One phenylalanine on a target helix is a meeting point for both chains of this starting antibody, touched by the third heavy-chain binding loop (CDR-H3) and by the light-chain framework. It belongs to an L27 domain-containing protein from Finegoldia.

Target sequence: MEYKKKAEELAQMLNNSPEFQELKKLHKEVYKKNETNKNMIDDFKKHLFEYQLKIQQTGKEDPEDVQKLQNLQNIIMTNHEIAAYLQADARFSMILKDVYDALEGGIKLEDE

Starting antibody Fv: VH: QITLKESGPTLVKPTQTLTLTCTFSGFSVDADKLDFSWIRQPPGKALEWLASIYPKNKKYYNPSLKSRLTVTKDTSKNQVVLTMTNMDPVDTATYYCARDFQRILIYWGQGTLVTVSS VL: DIQMTQSPSSLSTSVGDRVTITCRASQDIVSLLAWYQQKPGKAPKLLIYDGSLLMSGVASRFSGSGSGTDFTFTISSLQPEDVATYFCQQTLRRRTTFGQGTKLEIK

Here is the predicted structure of the unmutated complex.
């Protein structure tokens, strides 16, 4: 009961955070603005996902994937709206990761 | 190319311990760097996450079952092993192992049906 | 735990029809939601991740949209091979949870 209430308070803090509010604002104003923005963001996220997955599975960077990702990043950085959205998304994702890593790291079932 | 296959008993008596092995292949990296999850599905019911194992032997368990579950990874055999103690007929389900990436279950094994009955 | 509620629980429609399935999370999960197809007797297959991103090799008639708590899965033109149960999954937390599923059948 006390633990559940503290967890709900933390979730509410995250939902009300400036970082999350900025992400929600940019999602509406940038991602949902038009199909061009949506497609560019989605395409970048898909290539990033596939790049990270391949590295985790093979231990090596594929030079073609690196080049594709860099090309996409260069195009995106010339569009300030899309760059702002991706930065807000990355920033809030890092906050979420830090919060859940702190919680899970403090509760240990097995250390080996 | 990437495959996961569950193996173990298909029939278990109540109170016995279930041990399931997931054998994986198609990866060229050290298996310790790969994330895996166990999921079960009772006949006609929803999927239920059981356990996950991540690099550096980090393990996470479904809180409702965690006293009964153990997950380990044997990188030399490319295996992930799930142990579940004190089996009961309500634990009858198809058990899946899956490749976990960013909490997404991108590749699944075929599943193995485990029936718990006398 | 984040509860995932799907609607409808079952759906029967005709080949060529547009199919829409919804998934609601009990709290804001941003866009961290996956959709799976499970054909009878088979393991689930990942179709969509991060709310809207289509896995390589998945037919373009499948799509996903939404953010926050409300998500939609769409089949633009139902095909006979799409008979399956469809599940959503929140991917925000390591303690992942699934919707109860939507059984899709053809009339």
């Amino acid at each position: 009961m006390e633990y559940k209430k503290k967890a709900e308070e933390l979730a509410q803090m995250l939902n009300n955070s400036p970082e999350f509010q900025e992400l929600k604002k940019l999602h509406k104003e940038v991602y949902k603005k038009n199909e061009t923005n949506k497609n560019m963001i989605d395409d970048f996220k898909k290539h990033l996902f596939e790049y990270q997955l391949k590295i985790q599975q093979t231990g090596k960077e594929d030079p073609e994937d690196v080049q594709k990702l860099q090309n996409l990043q260069n195009i995106i950085m010339t569009n300030h709206e899309i760059a702002a959205y991706l930065q807000a998304d990355a920033r809030f994702s890092m906050i979420l990761k830090d919060v859940y890593d702190a919680l899970e790291g403090g509760i240990k079932l097995e250390d080996e | 190319q990437i495959t996961l296959k569950e193996s173990g008993p298909t029939l278990v008596k109540p109170t016995q311990t279930l041990t399931l092995t997931c054998t994986f292949s198609g990866f060229s990296v050290d298996a310790d760097k790969l994330d895996f999850s166990w999921i079960r599905q009772p006949p006609g019911k929803a999927l239920e996450w059981l356990a996950s194992i991540y690099p550096k032997n980090k393990k996470y368990y479904n809180p409702s079952l965690k006293s009964r579950l153990t997950v380990t990874k044997d990188t030399s055999k490319n295996q992930v092993v799930l142990t579940m103690t004190n089996m009961d007929p309500v634990d009858t389900a198809t058990y899946y192992c899956a490749r976990d990436f960013q909490r997404i279950l991108i590749y699944w094994g075929q599943g193995t049906l485990v029936t718990v009955s006398s | 735990d984040i509860q995932m509620t799907q609607s409808p629980s079952s759906l029967s429609t005709s080949v060529g029809d547009r199919v829409t399935i919804t998934c609601r999370a009990s709290q804001d999960i941003v866009s961290l939601l996956a959709w799976y197809q499970q054909k009878p007797g088979k393991a689930p297959k990942l179709l969509i991740y991060d709310g809207s991103l289509l896995m390589s090799g998945v037919a373009s008639r499948f799509s996903g949209s939404g953010s926050g708590t409300d998500f939609t899965f769409t089949i633009s033109s139902l095909q006979p091979e799409d008979v399956a149960t469809y599940f959503c999954q929140q991917t925000l937390r390591r303690r992942t949870t699934f919707g109860q599923g939507t059984k899709l059948e053809i009339k």

Residues are numbered sequentially along each chain, not by an antibody convention. Every structure and outcome here is a model's prediction, untested in the lab. Each round makes swaps in the parent, the best design so far.

## Round 1: CDR-H1 and CDR-L3

Swapping heavy-chain Asp35 to Arg and light-chain Arg94 to Gln is computed to be favorable. Light-chain Arg94 forms salt bridges with target Asp101 and Glu104, whereas Gln lies against target Tyr100 and makes a backbone hydrogen bond to it. Heavy-chain Lys58 takes over the pairing with Asp101, which may offset the loss. Heavy-chain position 35 only grazes target Gln56 either way. Both swaps carry forward.

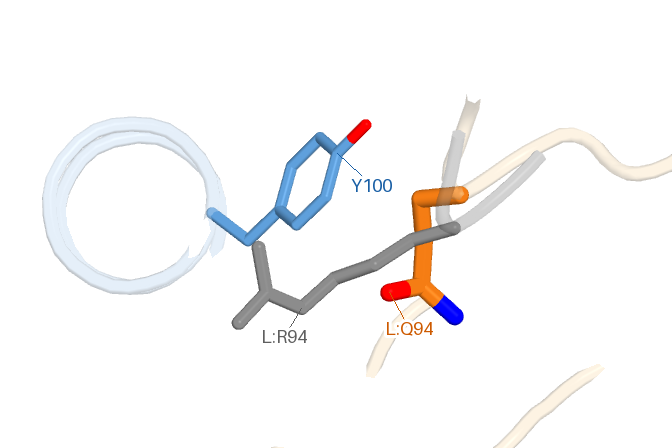
Light-chain Arg94 to Gln beside target Tyr100, with the old binder overlaid on the new pose, the old side chain gray, the new one orange and the target blue. The close-ups each come from a single predicted structure, whose polar contacts are dashed; the text goes by what most predictions agree on, which may be fewer bonds.

## Round 2: CDR-L1 and CDR-L3

Light-chain Val30 to Ile, with light-chain Arg95 to His, is computed to be favorable. Ile keeps valine's contacts with target Phe20 and His27 and also reaches Leu23 and Lys24, so its extra carbon plausibly fills this patch better. Neither side chain at light-chain position 95 touches the target consistently, though an indirect contribution is possible. This becomes the parent.

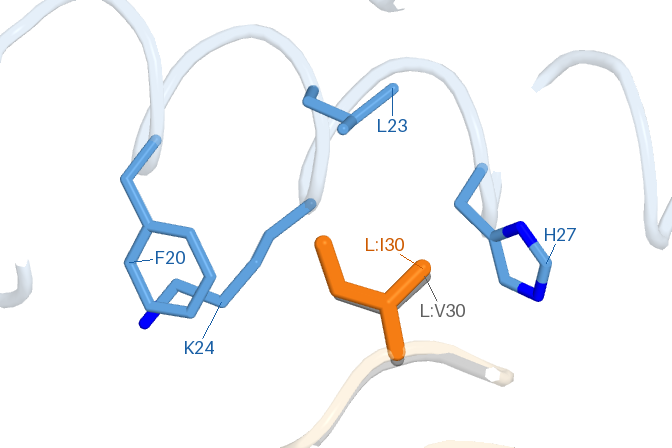
Light-chain Val30 to Ile among target Phe20, Leu23, Lys24 and His27.

## Round 3: Light-chain positions 30 and 94

Returning light-chain Ile30 to Val and Gln94 to Arg is computed to be strongly unfavorable. Val no longer reaches target Lys24. Arg keeps the contacts with target Tyr100, but heavy-chain Tyr60 leaves that ring and heavy-chain Lys58 loses its salt bridge to target Asp101. Either reversal could be responsible, and the parent stays.

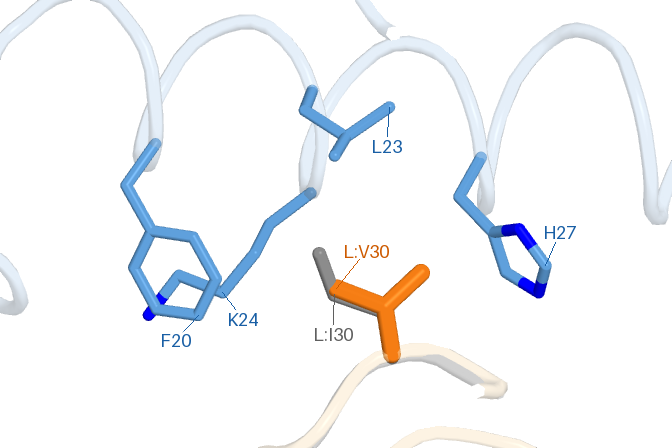
Light-chain Ile30 to Val with target Phe20, Leu23, Lys24 and His27.

## Round 4: Three leucines

Heavy-chain Leu34 to Ser joins light-chain Leu32 to Ile and Leu53 to Phe, and the set is computed to be strongly unfavorable. In the parent, the first two leucines brush target Gln56 and Phe92 respectively, while the third rests on target Asp42. The variant cannot be placed reliably on the target, so contacts offer no explanation. It is dropped.

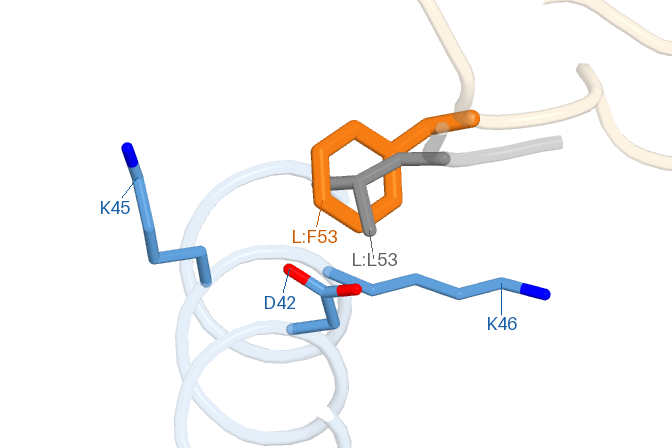
Light-chain Leu53 to Phe near target Asp42, Lys45 and Lys46.

## Round 5: A ring and an isomer

Together, heavy-chain Leu34 to Phe and light-chain Ile30 to Leu are computed to be very unfavorable. Phe settles against target Gln56 and Gln57, but the backbone hydrogen bond between heavy-chain Ser28 and Gln57 disappears. Leu, branched differently from Ile, loses target His27. Shape may matter more than hydrophobicity here. Neither swap is kept.

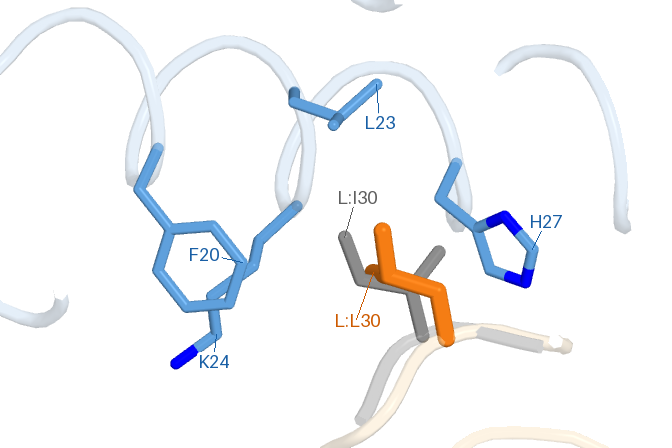
Light-chain Ile30 to Leu beside target Phe20, Leu23, Lys24 and His27.

## Round 6: One tyrosine in, one out

The pairing of light-chain Ser31 to Tyr and Tyr49 to Asn is computed to be unfavorable. The new tyrosine meets target Leu23 and His27 and hydrogen-bonds to Lys45 and Asp89, where serine hardly made contact. Asn, however, gives up most of the old tyrosine's packing against target Phe49. That aromatic loss may outweigh the gains, and the parent stands.

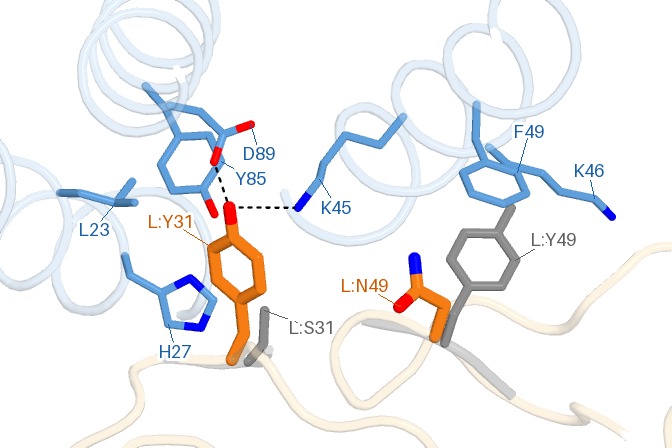
Light-chain Ser31 to Tyr and Tyr49 to Asn, with target Leu23, His27, Lys45, Phe49 and Asp89.

## Round 7: CDR-H2 and CDR-L3

Changing heavy-chain Lys58 to Pro and light-chain Leu92 to Ile is computed to be highly unfavorable. Uncharged proline cannot replace lysine's salt bridge to target Asp101 and makes no lasting contact. Ile holds target Phe92 but lets go of Phe20. Both losses could matter, and both swaps are discarded.

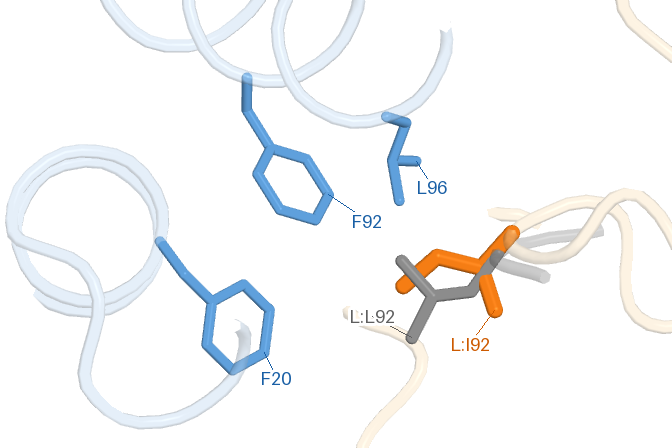
Light-chain Leu92 to Ile with target Phe20, Phe92 and Leu96.

## Round 8: CDR-H1 and CDR-L2

Heavy-chain Ser28 to Thr, alongside light-chain Ser52 to Gly and Leu53 to His, is computed to be strongly unfavorable. In the parent, these positions respectively supply a backbone hydrogen bond to target Gln57, a hydrogen bond to target Tyr31 and packing against target Asp42. The variant's modelled placement is too uncertain to show what becomes of them. The parent remains.

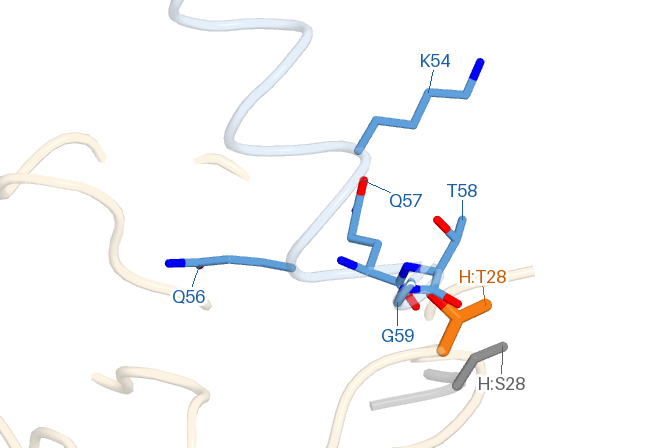
Heavy-chain Ser28 to Thr near target Gln56, Gln57 and Thr58, with the variant overlaid on the parent's pose.

## Round 9: Swaps in three loops

This round combines heavy-chain Lys58 to Arg and Ile104 to Leu with light-chain Arg93 to Thr, and it is computed to be favorable. The new Arg preserves the salt bridge to target Asp101 and lies along target Lys97 despite their like charges. Leu maintains the contact with target Phe49.

Thr trades target Ala11 and Asn15 for Tyr100, which light-chain His95 now touches too, although light-chain Gln94 loses its backbone hydrogen bond there. Light-chain Met55 also reaches target Phe49. Fuller packing around both rings may explain the gain, but no swap is tested alone. All three enter the parent.

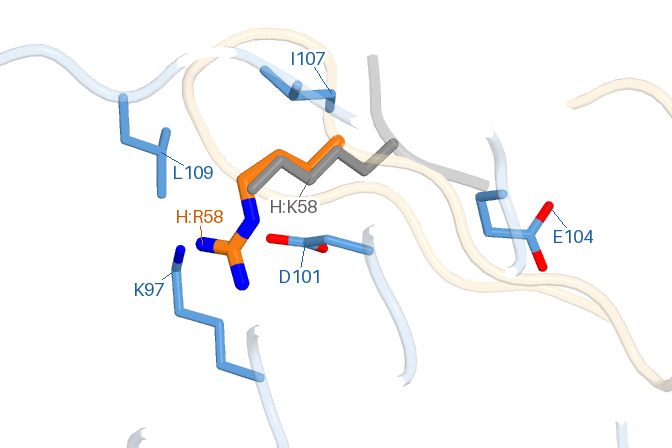
Heavy-chain Lys58 to Arg near target Lys97, Asp101 and Glu104.

## Round 10: Across the light chain

As a group, light-chain Ser31 to Arg, Leu54 to Ile and Gln94 to Asn are computed to be very unfavorable. Arg gains a salt bridge to target Asp42 but sits near the positive target Lys45. Ile retains a backbone hydrogen bond to target Lys46. Asn stays on target Tyr100, while heavy-chain Tyr60 comes off it. Repulsion or that lost packing could be the cost. Nothing carries forward.

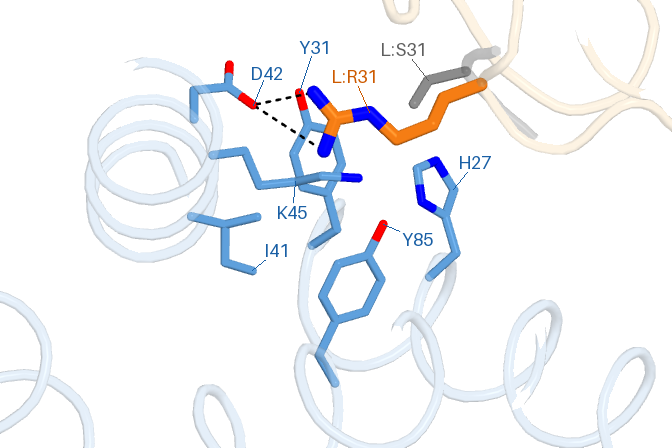
Light-chain Ser31 to Arg among target Tyr31, Asp42 and Lys45.

## Round 11: CDR-L2 and CDR-L3

Light-chain Ser52 to His plus Leu92 to Met is computed to be strongly unfavorable. His turns glancing contacts into hydrogen bonds with target Tyr31 and Asp42. Flexible Met, though, abandons leucine's place against target Phe20 and Phe92 and merely skims Leu96. The polar gains seem not to repay the hydrophobic loss, so the parent is unchanged.

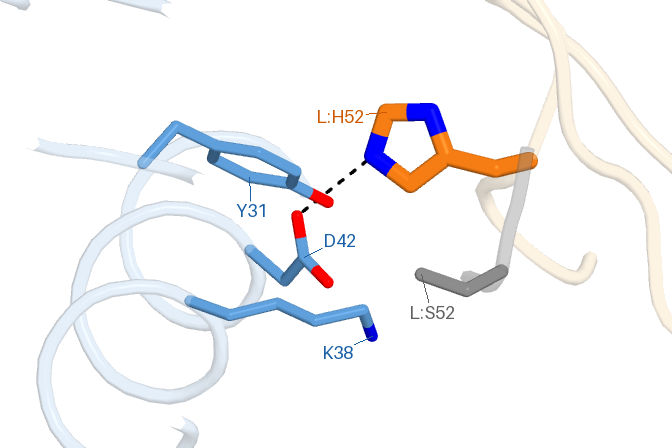
Light-chain Ser52 to His beside target Tyr31, Lys38 and Asp42.

## Round 12: Heavy-chain aromatics

Taking heavy-chain Arg58 to Trp and Phe101 to Tyr is computed to be highly unfavorable. Tyr keeps the packing against target Phe49, Gln52 and Gln56 and adds a hydrogen bond to the backbone of target Leu53. Trp leans on target Glu104 and Lys108 but forfeits the Asp101 salt bridge, and heavy-chain Tyr60 loses target Tyr100 and Asp101. Those losses look the likelier cause. Both swaps are set aside.

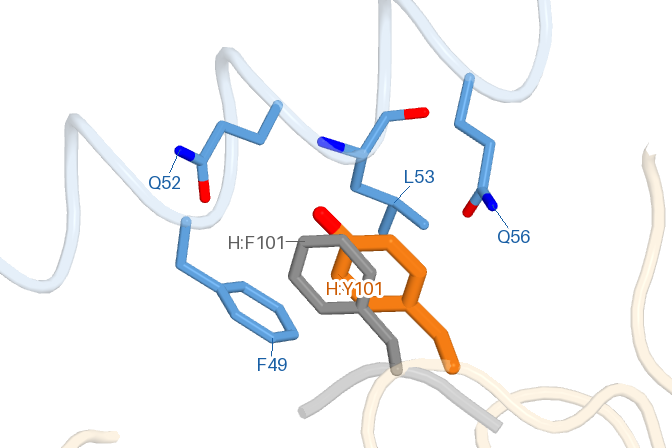
Heavy-chain Phe101 to Tyr with target Phe49, Gln52, Leu53 and Gln56.

## Round 13: Arginines in CDR-L3

With light-chain Thr93 to Arg and Gln94 to Arg, the result is computed to be strongly unfavorable. The first arginine scarcely touches target Tyr100, where Thr was seated, while the second stays on the ring. Heavy-chain Tyr60 exchanges its contacts with target Tyr100 and Asp101 for a hydrogen bond to Glu104. Long, charged residues may unsettle this junction of the two chains. The parent is retained.

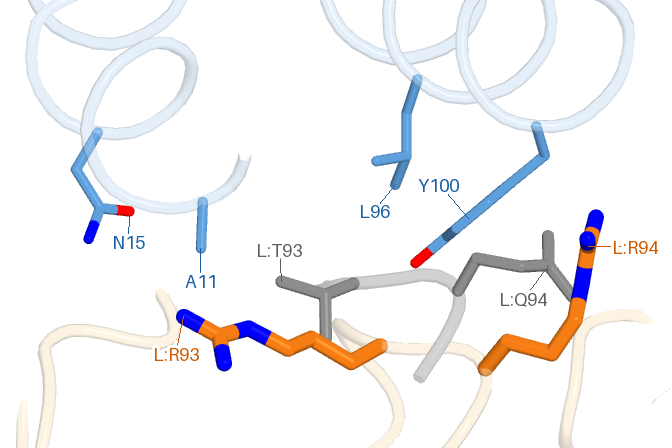
Light-chain Thr93 to Arg and Gln94 to Arg near target Ala11, Asn15, Leu96 and Tyr100.

## Round 14: An arginine and a glycine

Heavy-chain Lys56 to Arg with light-chain Gln94 to Gly is computed to be very unfavorable. Although still positive, Arg loses lysine's salt bridge to target Asp111. Gly makes a backbone hydrogen bond to target Tyr100 but has no side chain to lay against it. Either loss might explain the result, and neither swap is adopted.

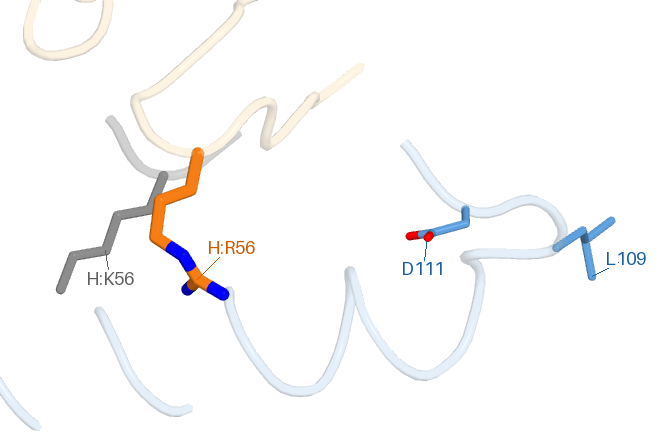
Heavy-chain Lys56 to Arg beside target Leu109 and Asp111.

## Round 15: CDR-H2 and CDR-H3

Swapping heavy-chain Arg58 to Ala and Tyr107 to Asp is computed to be strongly unfavorable. Neither shorter side chain stays in touch with the target, which removes the salt bridge to target Asp101 and the hydrogen bond to target Gln57. New backbone hydrogen bonds to target Gln56 and Gln57 apparently do not compensate. The parent holds.

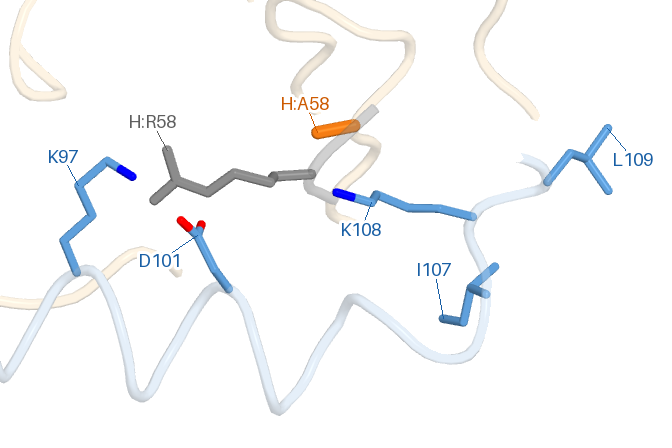
Heavy-chain Arg58 to Ala near target Lys97 and Asp101.

## What the predictions favor

The best design is the one from round 9, computed to be far more favorable than the start. It carries heavy-chain Asp35 to Arg, Lys58 to Arg and Ile104 to Leu, plus light-chain Val30 to Ile, Arg93 to Thr, Arg94 to Gln and Arg95 to His.

Final sequence: VH: QITLKESGPTLVKPTQTLTLTCTFSGFSVDADKLRFSWIRQPPGKALEWLASIYPKNRKYYNPSLKSRLTVTKDTSKNQVVLTMTNMDPVDTATYYCARDFQRLLIYWGQGTLVTVSS VL: DIQMTQSPSSLSTSVGDRVTITCRASQDIISLLAWYQQKPGKAPKLLIYDGSLLMSGVASRFSGSGSGTDFTFTISSLQPEDVATYFCQQTLTQHTTFGQGTKLEIK

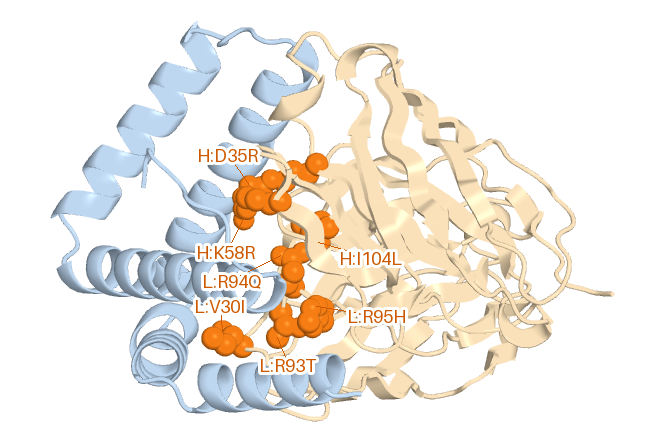
The final complex, with the target pale blue, the binder pale orange and side chains that differ from the start as orange spheres.

Because swaps always come in groups, preferences at single positions are inferences. The predictions favor well-fitted packing around the target's aromatic residues. Target Phe49 is covered by hydrophobic side chains from heavy-chain Phe101 and Leu104 and light-chain Tyr49 and Met55. The patch around target Phe20 and Phe92 suits light-chain Ile30 and Leu92, where even close relatives appear in poorer designs. Target Tyr100 suits heavy-chain Tyr60 and the polar light-chain Thr93, Gln94 and His95, in preference to a run of arginines.

Among polar contacts, the predictions favor a long, positive side chain at heavy-chain position 58 for target Asp101, and lysine at heavy-chain position 56 for target Asp111. The best design also hydrogen-bonds to target Gln52, Gln56 and Gln57 through heavy-chain Gln102, Arg99, Ser28 and Tyr107.

They argue against giving up this packing or the Asp101 pairing for new polar contacts elsewhere. Even the salt bridge from light-chain Asp50 to target Lys45 reappears in several unfavorable variants and is absent from the best design.